Fitting a nanobody to an ANTAR domain-containing protein

A surface that mixes oily side chains with positive charges sets a binder two tasks at once. It has to cover the nonpolar atoms closely enough to exclude water, while leaving nearby charges either solvated or paired. The site considered here, on an ANTAR domain-containing protein from Rhodospirillales, is such a surface, with proline, alanines and leucines lying among arginines and a lysine.

The target sequence is: MADRPTLDQEVLHWLRRRVGELMGRTGEAAIAAAPSAARLVLLKLGMPDLDTLEAAIATRWGVSLTLGASTDTIRDIAGAIVAGMQRKAAA

The starting nanobody is: QVQLVESGGGLVQPGGRLRLSCAASGFTSSIELFQWYRQSPGTERELVAAILVADGLTDYGDSVKGRFTISRDNAKTTVYLEMNSLKPEDTATYYCSAFASDGEYWGRGTQVTVSS

In silico complex, binder last:
Amino acid sequence: MADRPTLDQEVLHWLRRRVGELMGRTGEAAIAAAPSAARLVLLKLGMPDLDTLEAAIATRWGVSLTLGASTDTIRDIAGAIVAGMQRKAAA
Amino acid sequence: QVQLVESGGGLVQPGGRLRLSCAASGFTSSIELFQWYRQSPGTERELVAAILVADGLTDYGDSVKGRFTISRDNAKTTVYLEMNSLKPEDTATYYCSAFASDGEYWGRGTQVTVSS
């Protein structure tokens, strides 16, 4: 009796994979390299990586974010994506 | 039975040192991240230190950077927090957490009190 993935779960899974790919990993190894509780600063991503991630988020989810590497966890970013999508849908 | 058990807390004078341990047992999934958090009564829980299992990369809260060191053993079953140059503001309950592929786990905490 498996539940369907929620939007939150879909966004989080996509985000973890994208971040892990920026770290040089692929497939399930990319997801494992980017735990949802990790702050971006832990993952040692550079400014071009953050710019790339912001662009990918805008392309895939239609949400414009400015990422704070020393303050945001992956889980925080996923929540901001979902919240941004919900605001657009309400408008 | 998944368990995280913290130890090594206690009473210490300002400028002192402590080493906290977090023993992980019963995990059937791969652990991806270990973290230490701390909390004083009436405050929000604060990140102290993190270590990424895959790469060994580390991260520290600003207030402890340069004074605390997170590490883990080669068997990857115990995580440590070396605490140097302790200050009264480091007084808190310290919690170990593990993020595994099947979920997030927390220990019960160990008390650290820094007082003259």

Numbering runs sequentially along each chain and follows no antibody scheme. All structures and outcomes here are computed predictions, with nothing measured.

In the starting model, all three of the nanobody's binding loops, or CDRs, reach the target. Binder Leu33, Leu52, Leu57 and Phe99 lie against the stretch from target Pro35 to Lys44. Binder Glu32, Asp55, Asp59 and Glu104 form salt bridges with target Arg16, Arg25, Arg39 and Arg75, respectively. Each variant is made from the best design so far, the incumbent, and is compared with it.

What does Leu57Trp do in the binder's CDR2? The variant is predicted to bind much more weakly. The leucine rests against target Leu43 and Lys44, whereas the tryptophan version cannot be placed reliably on the target. A plausible reading is that the broad, rigid ring needs more room than this spot offers.

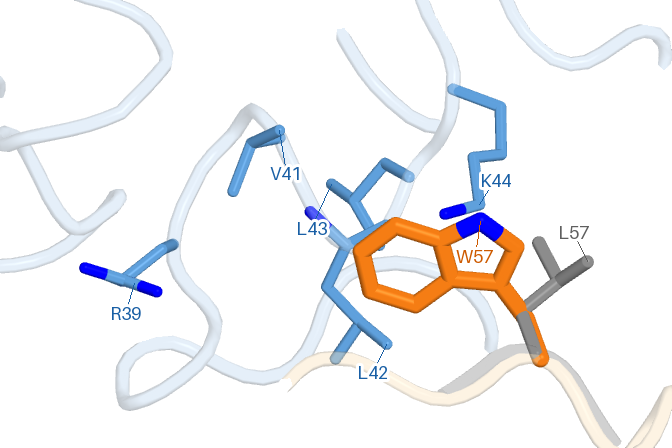
Leu57Trp is overlaid on the incumbent's pose near target Leu42, Leu43 and Lys44, with the old side chain gray, the new one orange and target residues blue. These views use one predicted model apiece and draw its polar contacts as dashes; the discussion ignores those that don't recur across predictions.

How does Leu52His, in the same loop, fare? It is computed to be strongly unfavorable. Binder Leu52 sits against target Pro35, Leu42 and Leu43, and with histidine no dependable bound arrangement emerges. Those nonpolar side chains probably offer the ring's nitrogens nothing in exchange for the water they would give up.

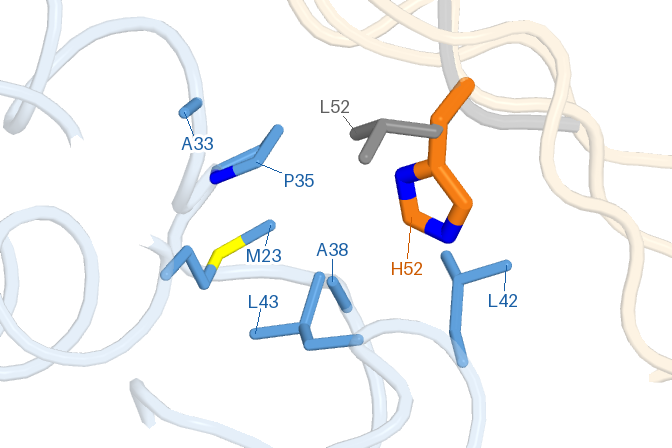
Leu52His is laid onto the incumbent's pose beside target Pro35, Leu42 and Leu43.

What happens with Leu57Gly, which removes a side chain altogether? This variant is predicted to bind more tightly and becomes the incumbent. Glycine gives up the leucine's packing with target Leu43 and Lys44 and only grazes Leu42. Elsewhere, binder Ala54 comes to rest on target Ala33, while binder Asp55 loses its salt bridge to target Arg25. The contacts alone do not explain the gain, though glycine's flexibility may let CDR2 settle differently.

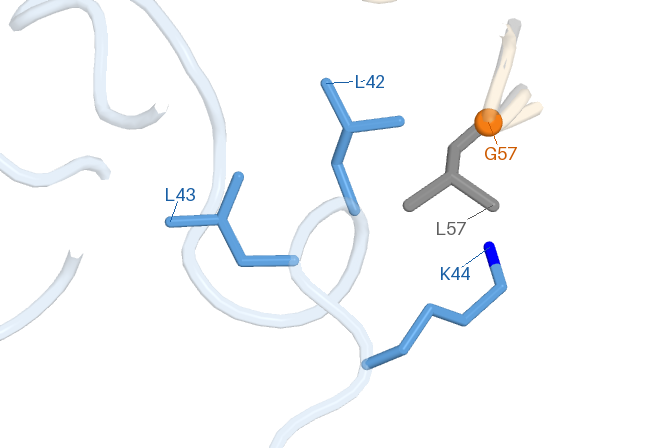
Leu57Gly is shown with target Leu42, Leu43 and Lys44.

What comes of Gly57Ile + Asp59Met in CDR2? The pair is predicted to destabilize the complex severely. In the incumbent, binder Gly57 makes little contact, but Asp59 pairs with target Arg39 and leans on target Leu42. The variant has no trustworthy bound structure. Methionine cannot supply the negative charge, and isoleucine restricts a backbone that glycine leaves free, so either could be responsible.

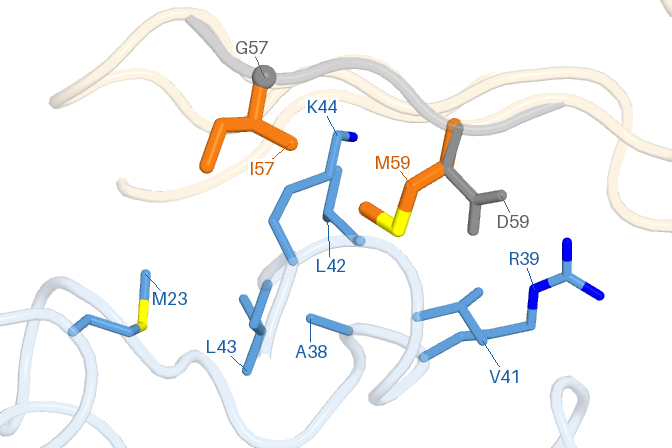
Gly57Ile + Asp59Met is superimposed on the incumbent's pose near target Arg39, Leu42 and Lys44.

And Leu33Ala + Gly57Ile, which alters both CDR1 and CDR2? The result is a far poorer predicted binder, whose position on the target is uncertain. Binder Leu33 covers target Pro35, Ala37 and Ala38, and alanine's methyl group is probably too short to do the same. Because isoleucine again replaces the glycine beside target Leu42, the loss cannot be assigned to either replacement alone.

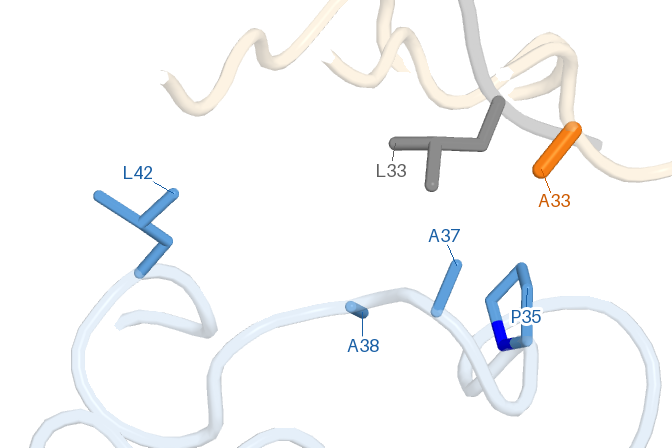
The Leu33Ala replacement is shown with target Pro35, Ala37 and Ala38.

What does Leu33Asn do by itself? It is predicted to be highly deleterious. The leucine's fit against target Pro35, Ala37 and Ala38 gives way to a complex that cannot be modelled with confidence. Asparagine is roughly leucine's shape but ends in a polar amide, which suggests that this patch needs nonpolar character as well as a suitable size.

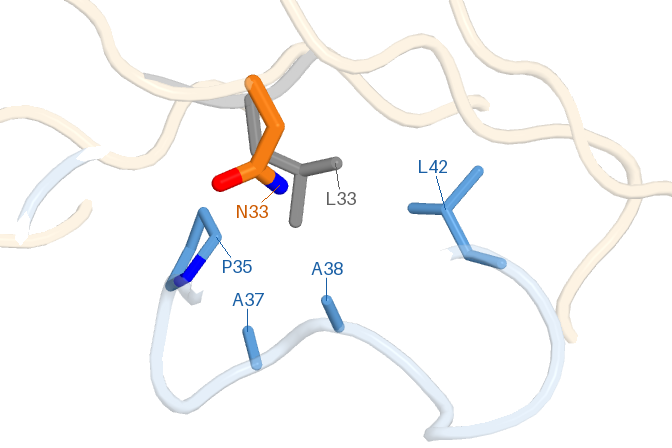
Leu33Asn is overlaid on the incumbent's pose beside target Pro35, Ala37 and Ala38.

How do Leu33Glu + Ala54Gln perform together? They are computed to be very unfavorable, and no clear binding mode remains. Beforehand, binder Leu33 covers the target's proline and alanine patch, while binder Ala54 touches target Ala33 and hydrogen bonds through its backbone to target Arg25. Although the wider site is positive, a glutamate on that patch would probably be buried without a partner. The longer glutamine may add a cost of its own.

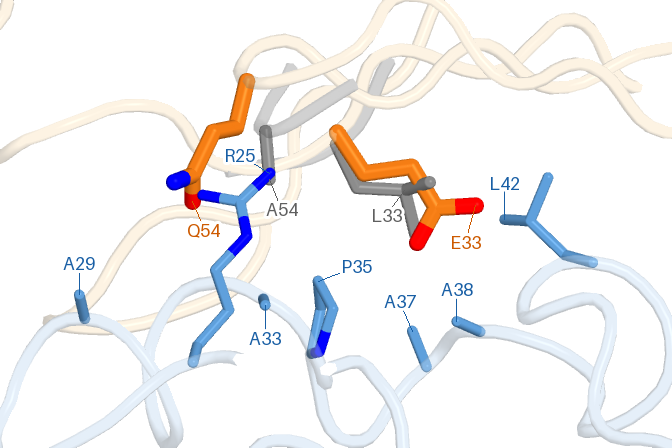
Leu33Glu + Ala54Gln is laid onto the incumbent's pose with target Arg25, Ala33, Pro35 and Ala37.

What is the effect of Leu33Pro? Much weaker binding is predicted, with no reliable placement of the nanobody. Proline is largely nonpolar, but its ring folds back onto the backbone. It probably lacks leucine's reach across target Pro35, Ala37 and Ala38, and it may also distort CDR1.

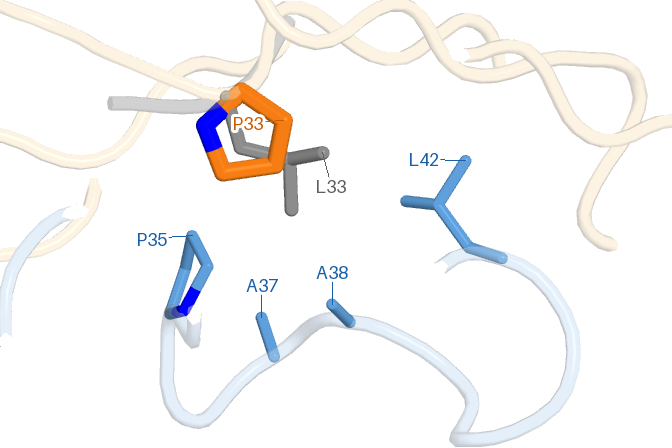
Leu33Pro is superimposed on the incumbent's pose near target Pro35, Ala37 and Ala38.

Where does Leu33Asn + Leu52Thr lead? This combination is predicted to destabilize the complex greatly, leaving its geometry unresolved. Both binder leucines touch target Pro35 in the incumbent, and both give way to smaller, more polar residues. Since Leu33Asn alone already carries a large penalty, the variant says little about threonine at position 52.

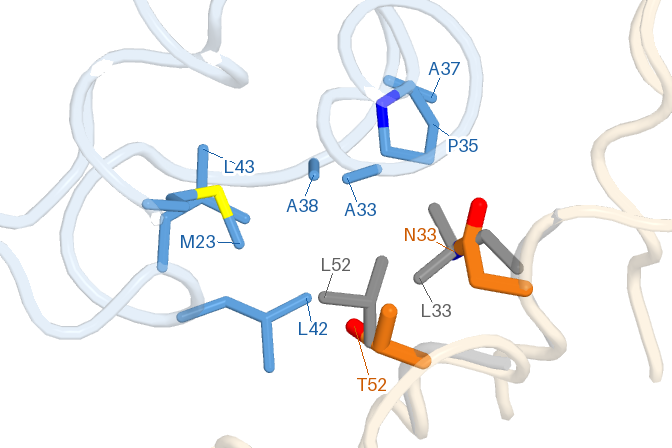
Leu33Asn + Leu52Thr is overlaid on the incumbent's pose with target Pro35, Ala38, Leu42 and Leu43.

What about Glu32Pro in CDR1? It makes a much poorer predicted binder. The glutamate forms a salt bridge with target Arg16 and lies against target Ala32 and Pro35, whereas the proline variant yields no credible docking. Proline removes the charge and constrains the backbone, and both effects could contribute.

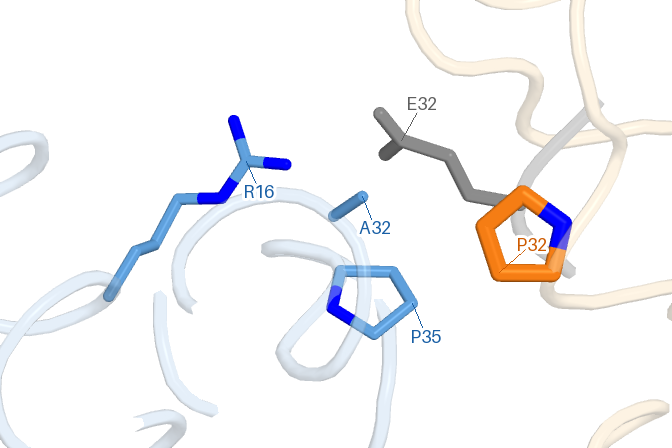
Glu32Pro is shown with target Arg16, Ala32 and Pro35.

How does CDR2 respond to Leu52Ile + Ala54Asp? The pair is predicted to be strongly deleterious, and the model is too uncertain to show new contacts. Isoleucine keeps leucine's oiliness but branches closer to the backbone, which may spoil the fit to target Pro35, Leu42 and Leu43. Aspartate puts a charge where binder Ala54 meets target Ala33. Any attraction to nearby target Arg25 appears insufficient to rescue the pair.

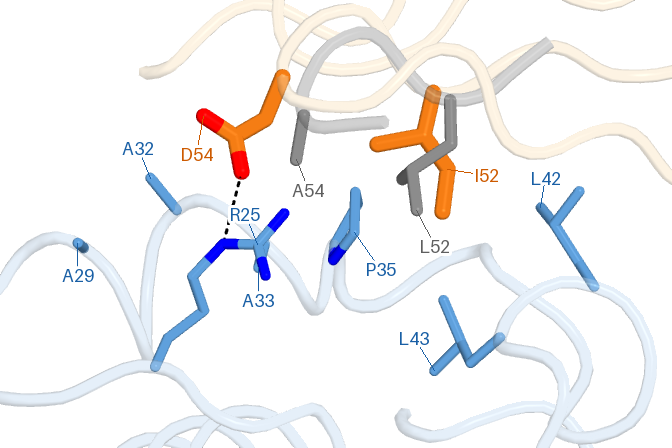
Leu52Ile + Ala54Asp appears with target Arg25, Ala33, Pro35, Leu42 and Leu43.

What does Phe99His do in CDR3? It is predicted to stabilize the complex, and it joins Leu57Gly in the incumbent. Phenylalanine lies against target Pro35, Ser36 and Ala37, while histidine only brushes target Arg75. Meanwhile, binder Gln35 gains a hydrogen bond to the backbone of target Ala37. The benefit may therefore be indirect, with the smaller, more polar ring allowing another binder residue to engage.

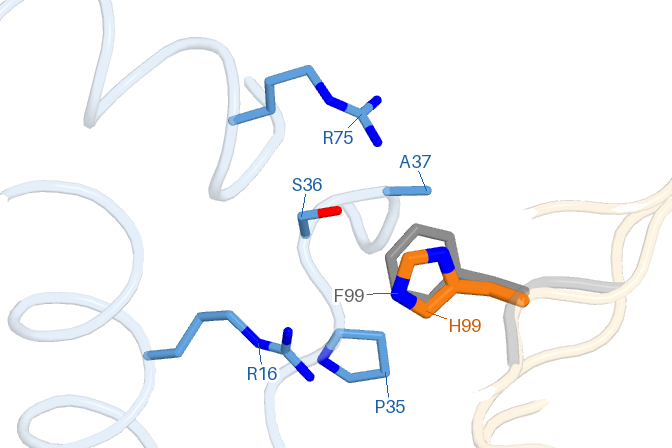
Phe99His is shown with target Pro35, Ser36, Ala37 and Arg75.

How does Glu32Val compare with this incumbent? It is predicted to bind more weakly. Valine keeps contact with target Pro35 but loses the salt bridge to target Arg16 and the packing against target Ala32. The effect reaches CDR2, where binder Leu52 parts from target Pro35 and binder Ala54 from target Ala33. This suggests that the glutamate helps seat more than its own loop.

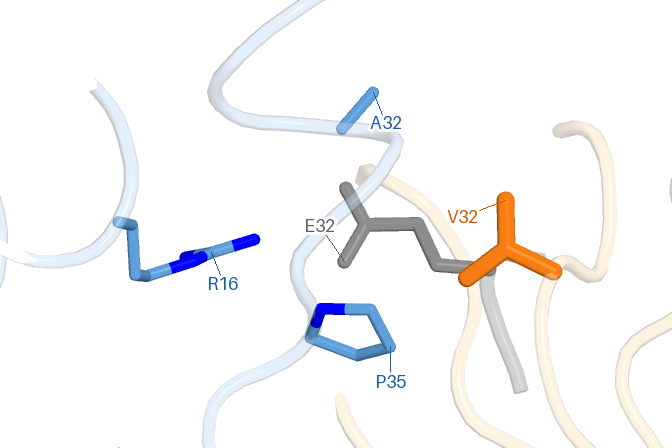
Glu32Val appears beside target Arg16, Ala32 and Pro35.

What follows from Leu33Tyr + Leu52Phe? The two aromatic replacements together are computed to be highly unfavorable, and no convincing complex results. The binder's leucines share target Pro35, so larger, flatter rings may crowd each other or hold the surfaces apart. Their separate effects are unknown.

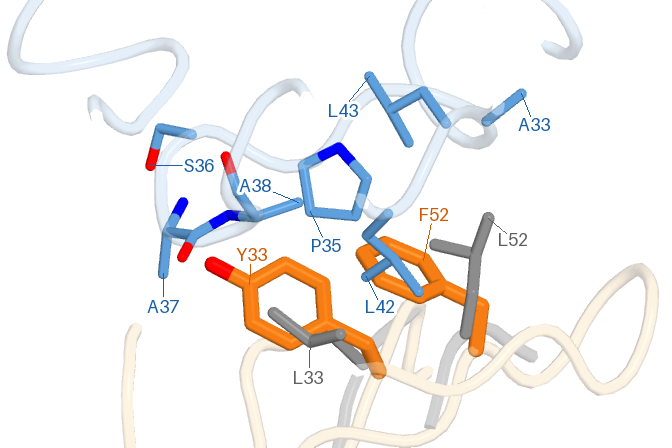
Leu33Tyr + Leu52Phe is laid onto the incumbent's pose near target Pro35, Ala37, Leu42 and Leu43.

How does Glu32Thr turn out? It is predicted to bind far more weakly. The salt bridge to target Arg16 disappears, and threonine makes only glancing contact with target Ala32 and Pro35. Loss of the charge is common to proline, valine and threonine here. Threonine's looser packing may be why it fares worse than the similarly shaped valine, though the contacts do not fully explain the gap.

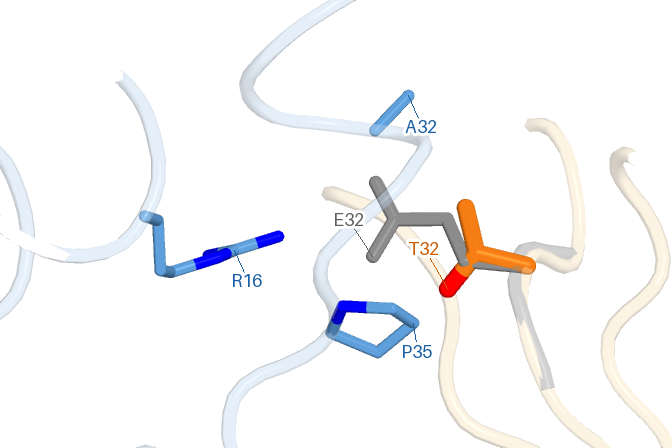
Glu32Thr is drawn with target Arg16, Ala32 and Pro35.

What happens when Asp59Asn turns a CDR2 acid into its amide? A large destabilization is predicted. The aspartate pairs with target Arg39 and rests on target Leu42, while the asparagine variant has no well-defined bound position. Because the two side chains are almost the same size, the result points to the negative charge as the feature that matters.

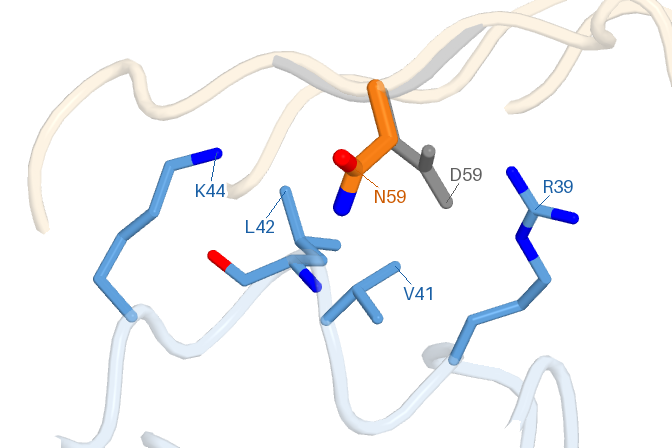
Asp59Asn is superimposed on the incumbent's pose beside target Arg39 and Leu42.

What do Ala54Ile + Gly57Asn do in the same loop? Together they are predicted to be beneficial, and both pass into the incumbent. Isoleucine keeps alanine's contact with target Ala33 and also reaches target Arg25. Where glycine only skims target Leu42, asparagine hydrogen bonds to that residue's backbone and packs against both it and target Lys44. Binder Thr58 also recovers a backbone hydrogen bond to target Lys44 seen in the starting model. Added nonpolar contact and a well-placed amide could both help, so neither replacement takes the credit alone.

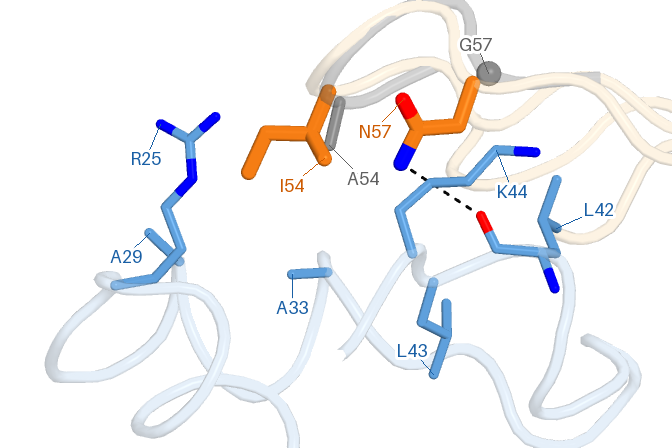
Ala54Ile + Gly57Asn is shown with target Arg25, Ala33, Leu42 and Lys44.

How does Leu33Arg fare in this setting? It gives a far poorer predicted binder. Leucine's packing with target Pro35, Ala37 and Ala38 is exchanged for an interface too uncertain to describe. Arginine probably suits this spot badly because it brings a long, positive side chain to a nonpolar patch in an already positive site.

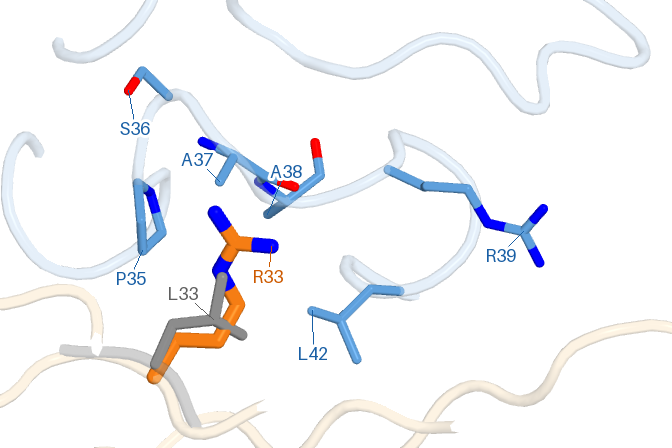
Leu33Arg is overlaid on the incumbent's pose near target Pro35, Ala37, Ala38 and Arg39.

What does Thr58Glu do in CDR2? It is predicted to be about neutral, so the incumbent keeps threonine. The backbone hydrogen bond to target Lys44 is lost, and glutamate sits in light contact with target Leu42 and Lys44 without forming a salt bridge. General attraction to the positive surface might offset the loss, but the contacts do not establish that.

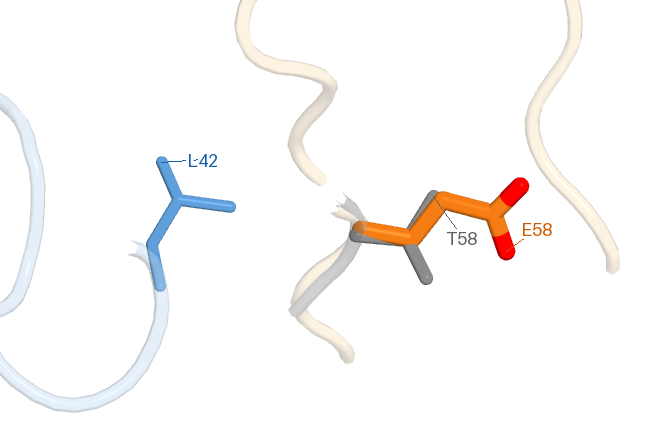
Thr58Glu is shown beside target Leu42.

The best design overall carries Ala54Ile + Leu57Asn + Phe99His relative to the start, with position 57 having passed through glycine. It is predicted to bind much more tightly than the starting nanobody, and its interface is modelled with confidence.

Its sequence is: QVQLVESGGGLVQPGGRLRLSCAASGFTSSIELFQWYRQSPGTERELVAAILVIDGNTDYGDSVKGRFTISRDNAKTTVYLEMNSLKPEDTATYYCSAHASDGEYWGRGTQVTVSS

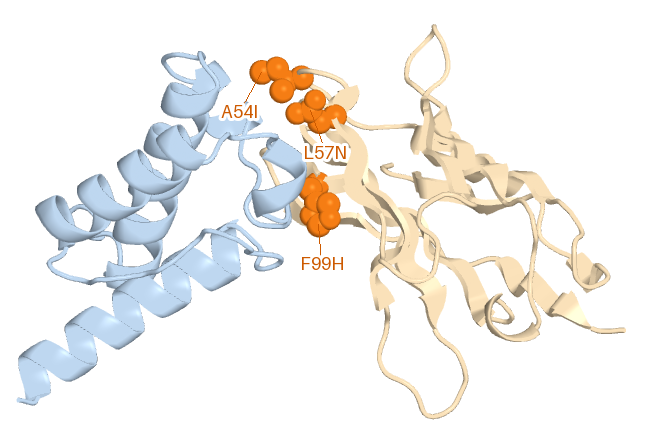
The whole final complex is shown with the target pale blue, the binder pale orange and the side chains that differ from the start as orange spheres.

Against this target, the predictions favor a fitted nonpolar center supported by specific salt bridges. Binder Leu33 covers target Pro35, Ala37 and Ala38, while binder Leu52 meets target Pro35 and Leu42. The acids at binder positions 32 and 59 pair with target Arg16 and Arg39, and no uncharged replacement tried preserves predicted binding. Other charges seem less important: the starting salt bridges from binder Asp55 and Glu104 are absent from the final interface, and an extra acid at position 58 brings no gain.

Around that center, the predictions favor binder Ile54 together with Asn57, which provide packing and a hydrogen bond to the target backbone. They also prefer histidine to phenylalanine at binder position 99. In the final model it rests on target Ala37, whose backbone bonds to binder Gln35. The binder's framework contributes too, with Leu47 and the backbone of Tyr60 engaging target Arg39, although neither position is varied.

The predictions argue against polar, charged or proline residues at binder position 33, histidine at 52 and tryptophan at 57. Aromatic rings at 33 and 52 and isoleucine at 57 also look risky, though they appear only in paired replacements. Overall they favor keeping the two central leucines and the two anchoring acids, and refining the fit around them.